# Substitutions in an antibody Fv against an ArsR family regulator

A helical histidine lay among the charged side chains of this site, on an ArsR family transcriptional regulator from Alphaproteobacteria. In the starting antibody Fv, both chains reached toward it.

Target sequence: MKPTDLTELKTNANVMAARLKMMSHPERLLMLCRMDEGEVSVTELVALTGLSQSSVSQHLAMLREEGVVTIRGEAQTRYYSLKDNVVRQIIHALCDICENSCE

Starting Fv: VH: QVQLQQSGAELVRPGTSVKMSCKAAGYVSVTNVIGWIKQRPGHGLEWIGDINLDYGTTNYNEKFKVKATLTADTSSVTAYMQLSSLTSEDSAIYYCTRIRRGSLAYWGQGTLVTVSA VL: DIVMTQSPSSLAMSVGQKVTLSCKSSQSVYSDNQNVNLLAWYQQKPGQSPKMLVYFADYRHSGVPDRFIGSGSGTDFTLTISSVQAEDLADYFCQQSLGGRMTFGAGTKLELK

In silico complex, binder last:
């Protein structure tokens, strides 16, 4: 492995910073942890976070626009899942650092 | 300390029912799903189904949908499984598990059910 | 249902040897929505409950020694024990959970030669 020139290093840093920014909101982090467990409905995320449905939907739209989560429709229900493996690995690393505090 | 505590062994007769418990107290998580697994000597592992302790929603293996009934008591954070119309094929060790990320992350000690005439 | 086929059914090894266990699924266990393979490995010693070693095909569960290495994708998966220790003698099972429906392989028994 290895970054070879400064341009590539700076590009990688920008991508990582954008992913960390997506995770830097307490309720978004909670939703990401839940979506890491498997697909989940907006209704369940509302119950988990205590936010309004419109606020949850805005967070999910942000995460989807950045490619962090994906959506699947089934009948009248939309389900969200965590798709970005970089974000997933960051979540798991945080658990390791905090001695499984994310459990 | 044990994260999942299962009820004790059962010796029962054919045609009867048995209900076992799995207490998960002490957990804090974004999901609280308990799965149930059957193990007979020489027959490997079989997934029976799972139940969400927060909502009471269930997901059954079709093979066990008539045999097993999964319930939960959210106040005591306890999952239950009832097996009906017992036969010798139901003699097994039954595990409850804590499901994380689609996998069986933590396992109870097992409940031995022996069905004997 | 997705059929999980493990090989070999049993294996006798000496301490320090490298062990490779195979698990093959009848169809892909890759989840497009989650971008992971929904494949886990478990160890079960006599008289004990199973213990998870690996999930998402190659993520090692917390507390599992580094010698346990999961790999593979799609339909072909491997659990490698890089240097077998005496305490690793057990039954090993693979399991898939695509679509929320779980099936297990029949297991591989690892024995002391």
């Amino acid at each position: 492995m290895k970054p070879t020139d400064l341009t590539e290093l700076k590009t990688n840093a920008n991508v990582m910073a954008a992913r960390l920014k997506m995770m830097s909101h307490p309720e978004r982090l909670l939703m990401l942890c839940r979506m890491d467990e498997g697909e989940v409905s907006v209704t369940e995320l509302v119950a988990l976070t205590g936010l309004s449905q419109s606020s949850v939907s805005q967070h999910l739209a942000m995460l989807r626009e950045e490619g962090v989560v994906t959506i699947r429709g089934e009948a009248q229900t939309r389900y969200y899942s965590l798709k970005d493996n970089v974000v997933r690995q960051i979540i798991h690393a945080l658990c390791d650092i905090c001695e499984n505090s994310c459990e | 300390q044990v994260q999942l505590q299962q009820s004790g062994a059962e010796l029962v007769r054919p045609g009867t029912s048995v209900k076992m418990s799995c207490k998960a107290a002490g957990y804090v998580s974004v999901t609280n799903v308990i799965g149930w697994i059957k193990q007979r000597p020489g027959h490997g592992l079989e997934w029976i189904g799972d139940i969400n302790l927060d909502y009471g929603t269930t997901n059954y293996n079709e093979k066990f949908k008539v045999k097993a009934t999964l319930t939960a008591d959210t106040s005591s954070v306890t999952a239950y499984m009832q097996l009906s119309s017992l036969t010798s094929e139901d003699s097994a060790i039954y595990y409850c598990t804590r499901i994380r990320r689609g996998s069986l992350a933590y396992w109870g000690q097992g409940t031995l059910v022996t069905v004997s005439a | 249902d997705i059929v999980m086929t493990q090989s070999p059914s049993s294996l006798a090894m000496s301490v320090g040897q490298k062990v490779t266990l195979s698990c093959k699924s009848s169809q892909s266990v890759y989840s497009d929505n989650q971008n992971v393979n929904l494949l886990a490995w478990y160890q079960q010693k006599p008289g004990q409950s199973p213990k998870m070693l690996v999930y998402f095909a190659d993520y090692r569960h917390s507390g599992v020694p580094d010698r346990f290495i999961g790999s593979g994708s799609g339909t072909d998966f491997t659990l490698t024990i890089s240097s077998v220790q005496a305490e690793d003698l057990a039954d090993y099972f693979c399991q898939q959970s695509l679509g929320g429906r779980m099936t297990f392989g029949a297991g591989t028994k690892l024995e002391l030669k």

That histidine was His92. Nearby, the light chain met Arg88 and Lys83, while the heavy chain met Asp36, Glu37 and a largely hydrophobic patch around Cys33. Binder residues carry H: (heavy) or L: (light), target residues have no prefix, and numbering is sequential along each chain.

All structures and binding effects here were computed, and would need confirming by experiment. Each step modified the incumbent, the best design so far, and was compared with it.

## Step 1: H:Y55F

H:Tyr55, in CDR-H2, rested against Glu44. With phenylalanine there, the Fv was predicted to bind better and became the incumbent. The ring kept the same contact, so the gain had no obvious source, though the hydroxyl appeared dispensable.

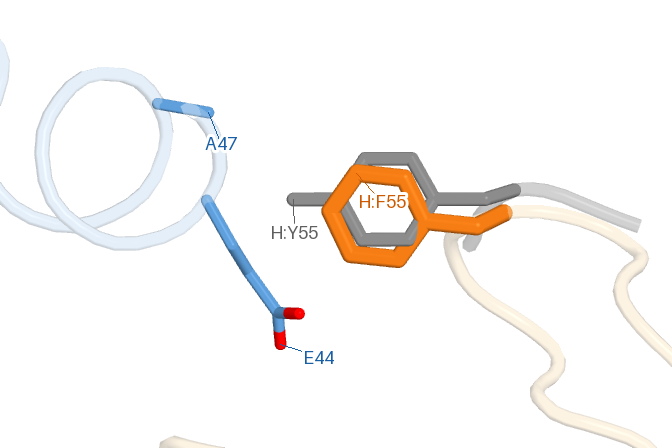
H:Y55F beside Glu44 and Ala47, with the old side chain gray, the new one orange and target residues blue. Throughout, dashed lines are the polar contacts of just the one model drawn; the text follows the consensus of the predictions, so the two can differ.

## Step 2: L:Y59L + L:S62G

In CDR-L2, L:Tyr59 lay against Arg88, Gln89 and His92, while L:Ser62 had no lasting target contact. Predicted affinity decreased sharply, and the pair was dropped. The variant could not be placed reliably. Losing the broad aromatic ring was a plausible cause, but the glycine may have contributed.

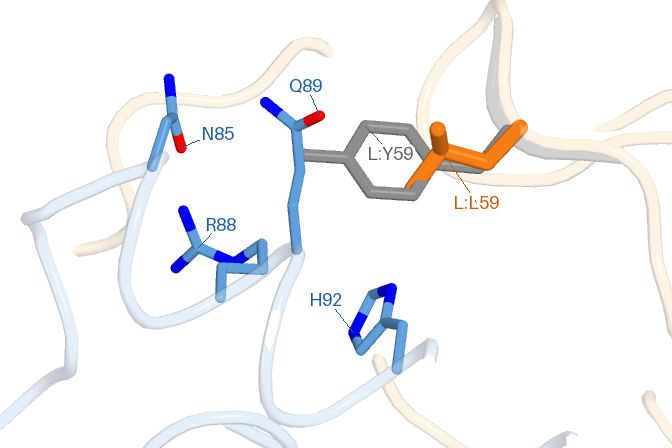
L:Y59L near Arg88, Gln89 and His92, with the variant overlaid on the earlier design's pose.

## Step 3: L:Q34E

L:Gln34, in CDR-L1, formed a backbone hydrogen bond with Arg88. The glutamate variant was far less likely to bind, by the model, and its position was uncertain. Although an acid might seem suited to arginine, Asp36 and Glu37 were also nearby and may have repelled it.

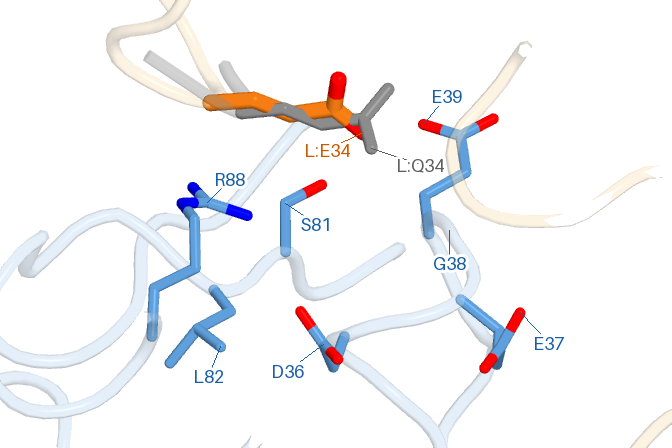
L:Q34E with Arg88, Asp36, Glu37 and Glu39.

## Step 4: H:T31R

H:Thr31, in CDR-H1, touched Glu37. Arginine left predicted affinity about level, so the incumbent stayed. The longer side chain lay against both Glu37 and Arg34, perhaps offsetting extra contact with repulsion from the latter. Elsewhere, the salt bridge between L:Asp32 and Lys83 disappeared.

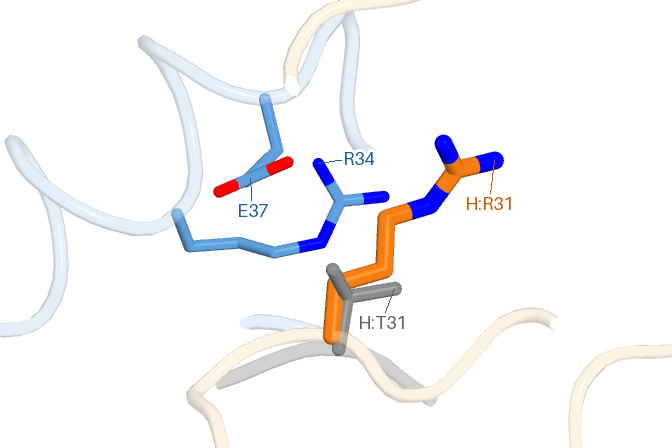
H:T31R with Arg34 and Glu37.

## Step 5: H:T31R + L:D58I

The same replacement of H:Thr31, next to Glu37, came with one at L:Asp58, a CDR-L2 residue without a persistent target contact. Predicted affinity increased, and both were carried forward. H:Arg31 sat as in step 4, and L:Ile58 gained no stable contact. Since arginine alone had been neutral, the benefit probably came from isoleucine or the combination, by a route the contacts did not reveal.

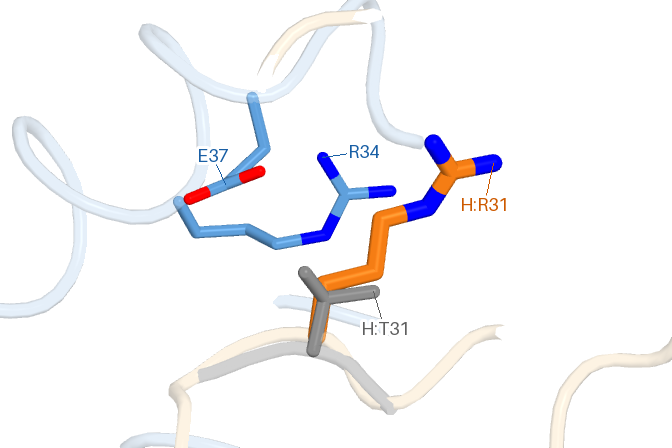
H:T31R, one of this step's two substitutions, with Arg34 and Glu37.

## Step 6: L:Y59T

In the incumbent, L:Tyr59 leaned on Gln89 and His92. With threonine, the Fv was predicted to bind much worse, and no dependable pose emerged. This substitution isolated the position, supporting the idea from step 2 that smaller, nonaromatic side chains could not cover this helix surface.

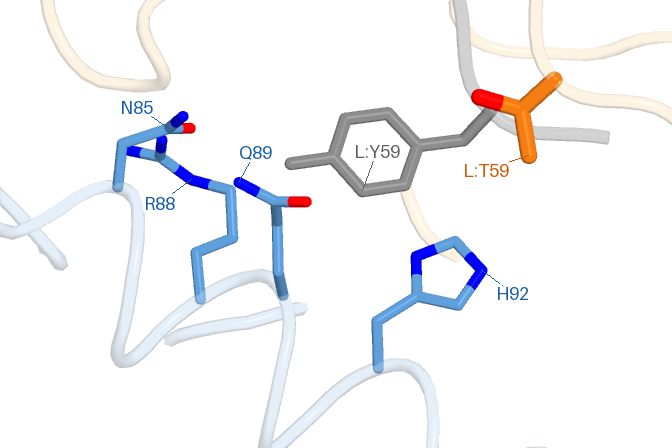
L:Y59T near Asn85, Arg88, Gln89 and His92.

## Step 7: L:V36Y

L:Val36, in CDR-L1, nestled against Arg88. Tyrosine made binding far less likely, by the model, and left the pose unresolved. Aromatic rings often stack well on arginine, but this space may have had room only for something compact.

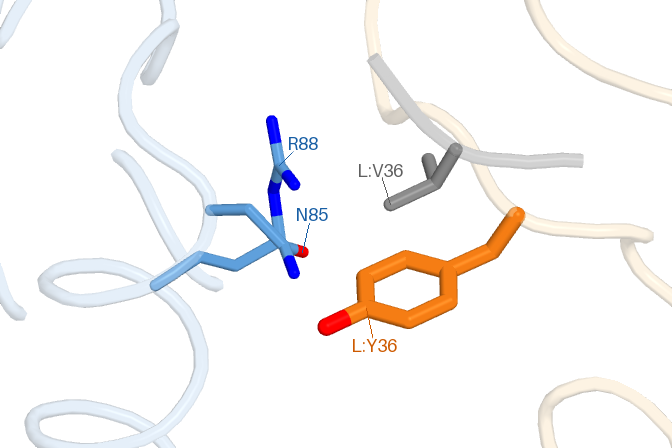
L:V36Y near Asn85 and Arg88.

## Step 8: H:R31W

H:Arg31 lay along Arg34 and Glu37, close to the former's positive charge. Tryptophan brought a large decrease in predicted affinity, with no trustworthy placement of the Fv. Any relief from repulsion was perhaps outweighed by a rigid, bulky ring where threonine and flexible arginine had both fitted.

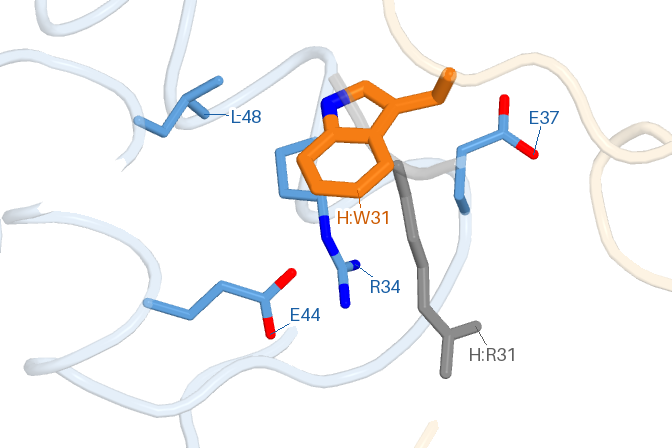
H:R31W with Arg34, Glu37, Glu44 and Leu48.

## Step 9: H:R101Q + L:S62T

H:Arg101, in CDR-H3, formed a salt bridge with Asp36, a backbone hydrogen bond with Glu37 and a hydrogen bond with His92. L:Ser62 only grazed Asp96. The variant was predicted to bind far worse and lacked a reliable pose. Shorter, neutral glutamine could not supply the salt bridge, making it the likelier cause, although neither substitution was tested alone.

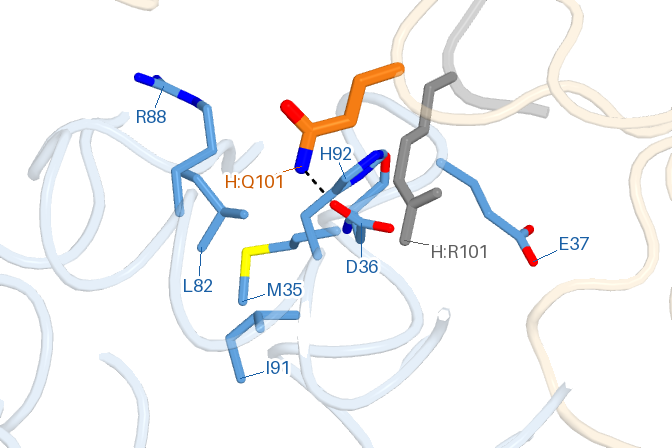
H:R101Q near Asp36, Glu37, Arg88 and His92.

## Step 10: H:R31G

Glycine removed the H:Arg31 side chain that lay against Arg34 and Glu37. Predicted affinity decreased, and arginine stayed. H:Gly31 merely brushed Arg34. With steps 4 and 8, this suggested that the position needed some side chain to reach Glu37, though not necessarily a charged one, and could not take a large ring.

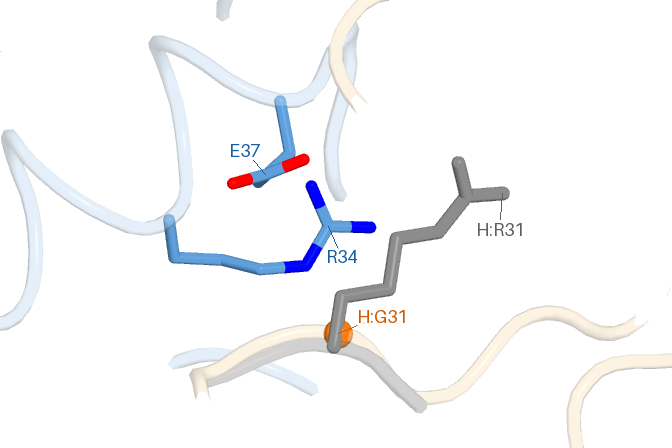
H:R31G with Arg34 and Glu37.

## Step 11: L:D32E

L:Asp32, in CDR-L1, formed a salt bridge with Lys83. The glutamate variant was about as likely to bind, by the model, and was not adopted. It kept the charge but made only faint contact with the lysine, suggesting that this bridge contributed little.

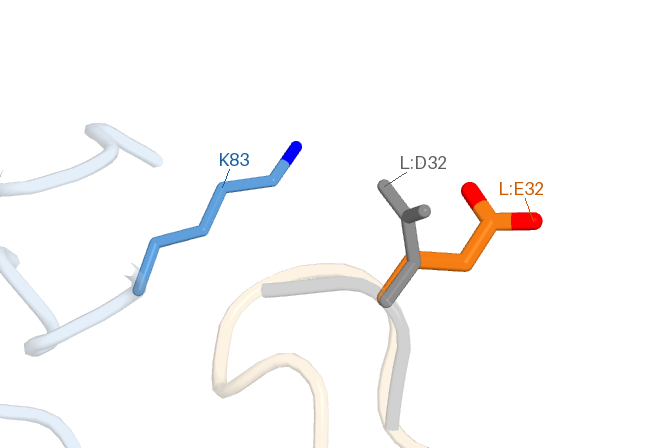
L:D32E beside Lys83.

## Step 12: L:S62D

L:Ser62 sat at the edge of the interface, just reaching Asp96. With aspartate, the Fv was predicted to bind worse. That contact vanished, as did the L:Asp32 bridge to Lys83. Meanwhile H:Arg100 gained salt bridges with Asp96 and Glu99, and H:Ser29 a hydrogen bond with Glu99. Repulsion from this acidic stretch may have shifted the interface, with the new bonds failing to compensate.

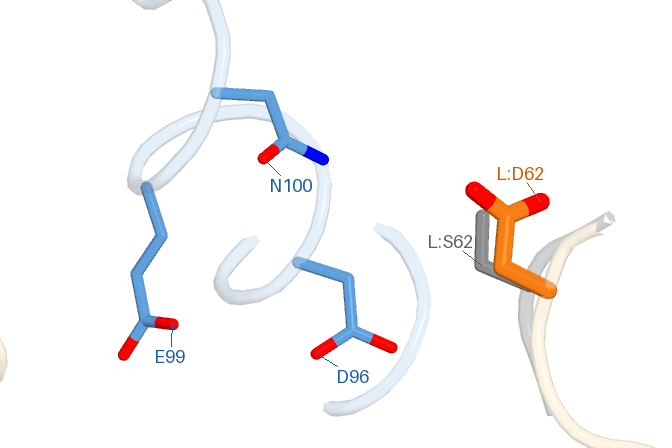
L:S62D near Asp96, Glu99 and Asn100.

## Step 13: H:G102P

H:Gly102, in CDR-H3, made slight contact with Glu37. Proline cut predicted affinity steeply, and the model could not settle on a pose. Proline restricts the backbone and lacks an amide hydrogen, so it may have distorted the loop bearing H:Arg100 and H:Arg101.

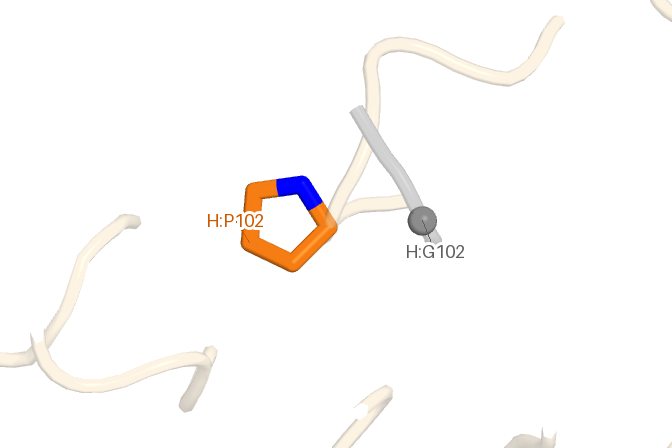
H:G102P, with no target residue close enough to be drawn.

## Step 14: H:V30Y

H:Val30, in CDR-H1, fitted against Leu30, Cys33, Arg34 and Leu48. The tyrosine variant was much less likely to bind, by the model, and its placement was doubtful. This mostly hydrophobic hollow probably suited a small branched side chain and could not accommodate the ring.

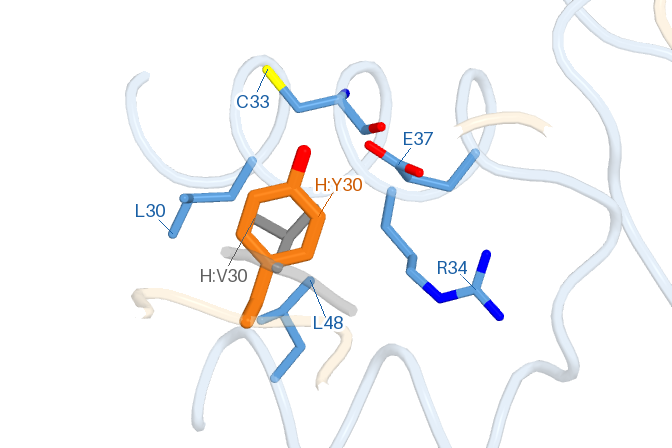
H:V30Y among Leu30, Cys33, Arg34 and Leu48, with the variant superimposed on the earlier design's pose.

## Step 15: H:G102Q

Glutamine replaced H:Gly102, which skimmed Glu37. The variant was predicted to bind better and became the incumbent. H:Gln102 touched Glu37 and Gly38 only lightly, so contacts explained little of the gain. Glycine itself was evidently unnecessary, which pointed to proline's particular backbone constraints as the trouble in step 13.

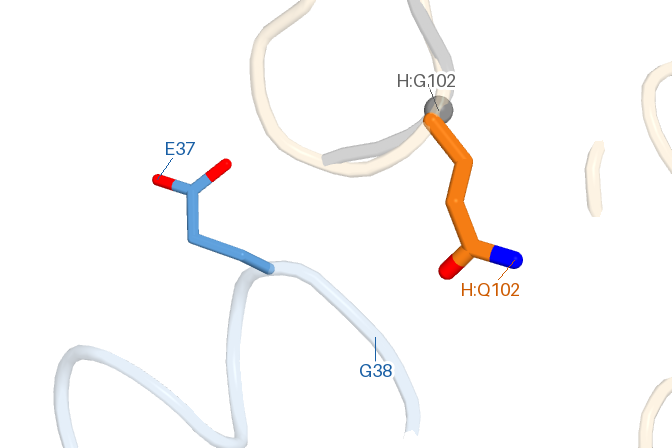
H:G102Q with Glu37 and Gly38.

## Step 16: H:R100S + L:Y55N

H:Arg100, in CDR-H3, formed a salt bridge with Glu37, and the framework residue L:Tyr55 lay against His92 and hydrogen-bonded to it. Predicted affinity decreased, and the pair was rejected. H:Ser100 scarcely reached Glu37, and L:Asn55 held no target contact. H:Gln102 settled against Glu37 and Gly38, while H:Arg101 lost its packing against Glu37. Either substitution, or both, could have caused the decline.

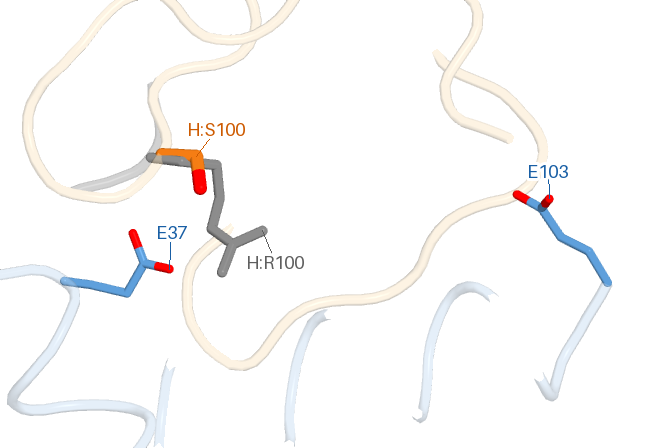
H:R100S with Glu37 and Glu103.

## The resulting design

The best design came from step 15 and carried H:T31R + H:Y55F + H:G102Q + L:D58I. It was predicted to bind far better than the start, with a confidently modelled interface.

Final Fv: VH: QVQLQQSGAELVRPGTSVKMSCKAAGYVSVRNVIGWIKQRPGHGLEWIGDINLDFGTTNYNEKFKVKATLTADTSSVTAYMQLSSLTSEDSAIYYCTRIRRQSLAYWGQGTLVTVSA VL: DIVMTQSPSSLAMSVGQKVTLSCKSSQSVYSDNQNVNLLAWYQQKPGQSPKMLVYFAIYRHSGVPDRFIGSGSGTDFTLTISSVQAEDLADYFCQQSLGGRMTFGAGTKLELK

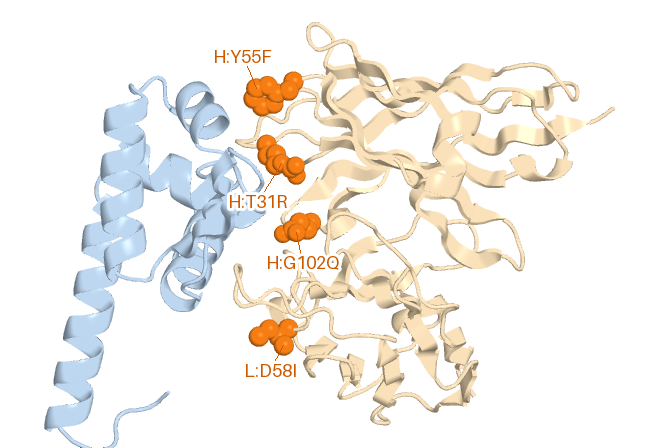
The whole final complex, with the target pale blue, the binder pale orange and side chains that differ from the start as orange spheres.

## What this target wants from a binder

The predictions favored arginines at H:100 and H:101 facing Glu37 and Asp36, and aromatic rings at L:55, L:56 and L:59 around His92. Evidence was clearest for L:Tyr59. The arginines and L:Tyr55 were changed only in paired substitutions, and L:Phe56 was never varied.

Compact valines were preferred at H:30, beside Cys33 and Leu48, and at L:36, against Arg88. At H:31, threonine or arginine served. Phenylalanine at H:55, glutamine at H:102 and isoleucine at L:58 (tested only with H:Arg31) were favored without a clear explanation from contacts.

The predictions argued against bulky rings at H:30, H:31 and L:36, glycine at H:31, proline at H:102, and new negative charges at L:34 or L:62, both near acidic target residues.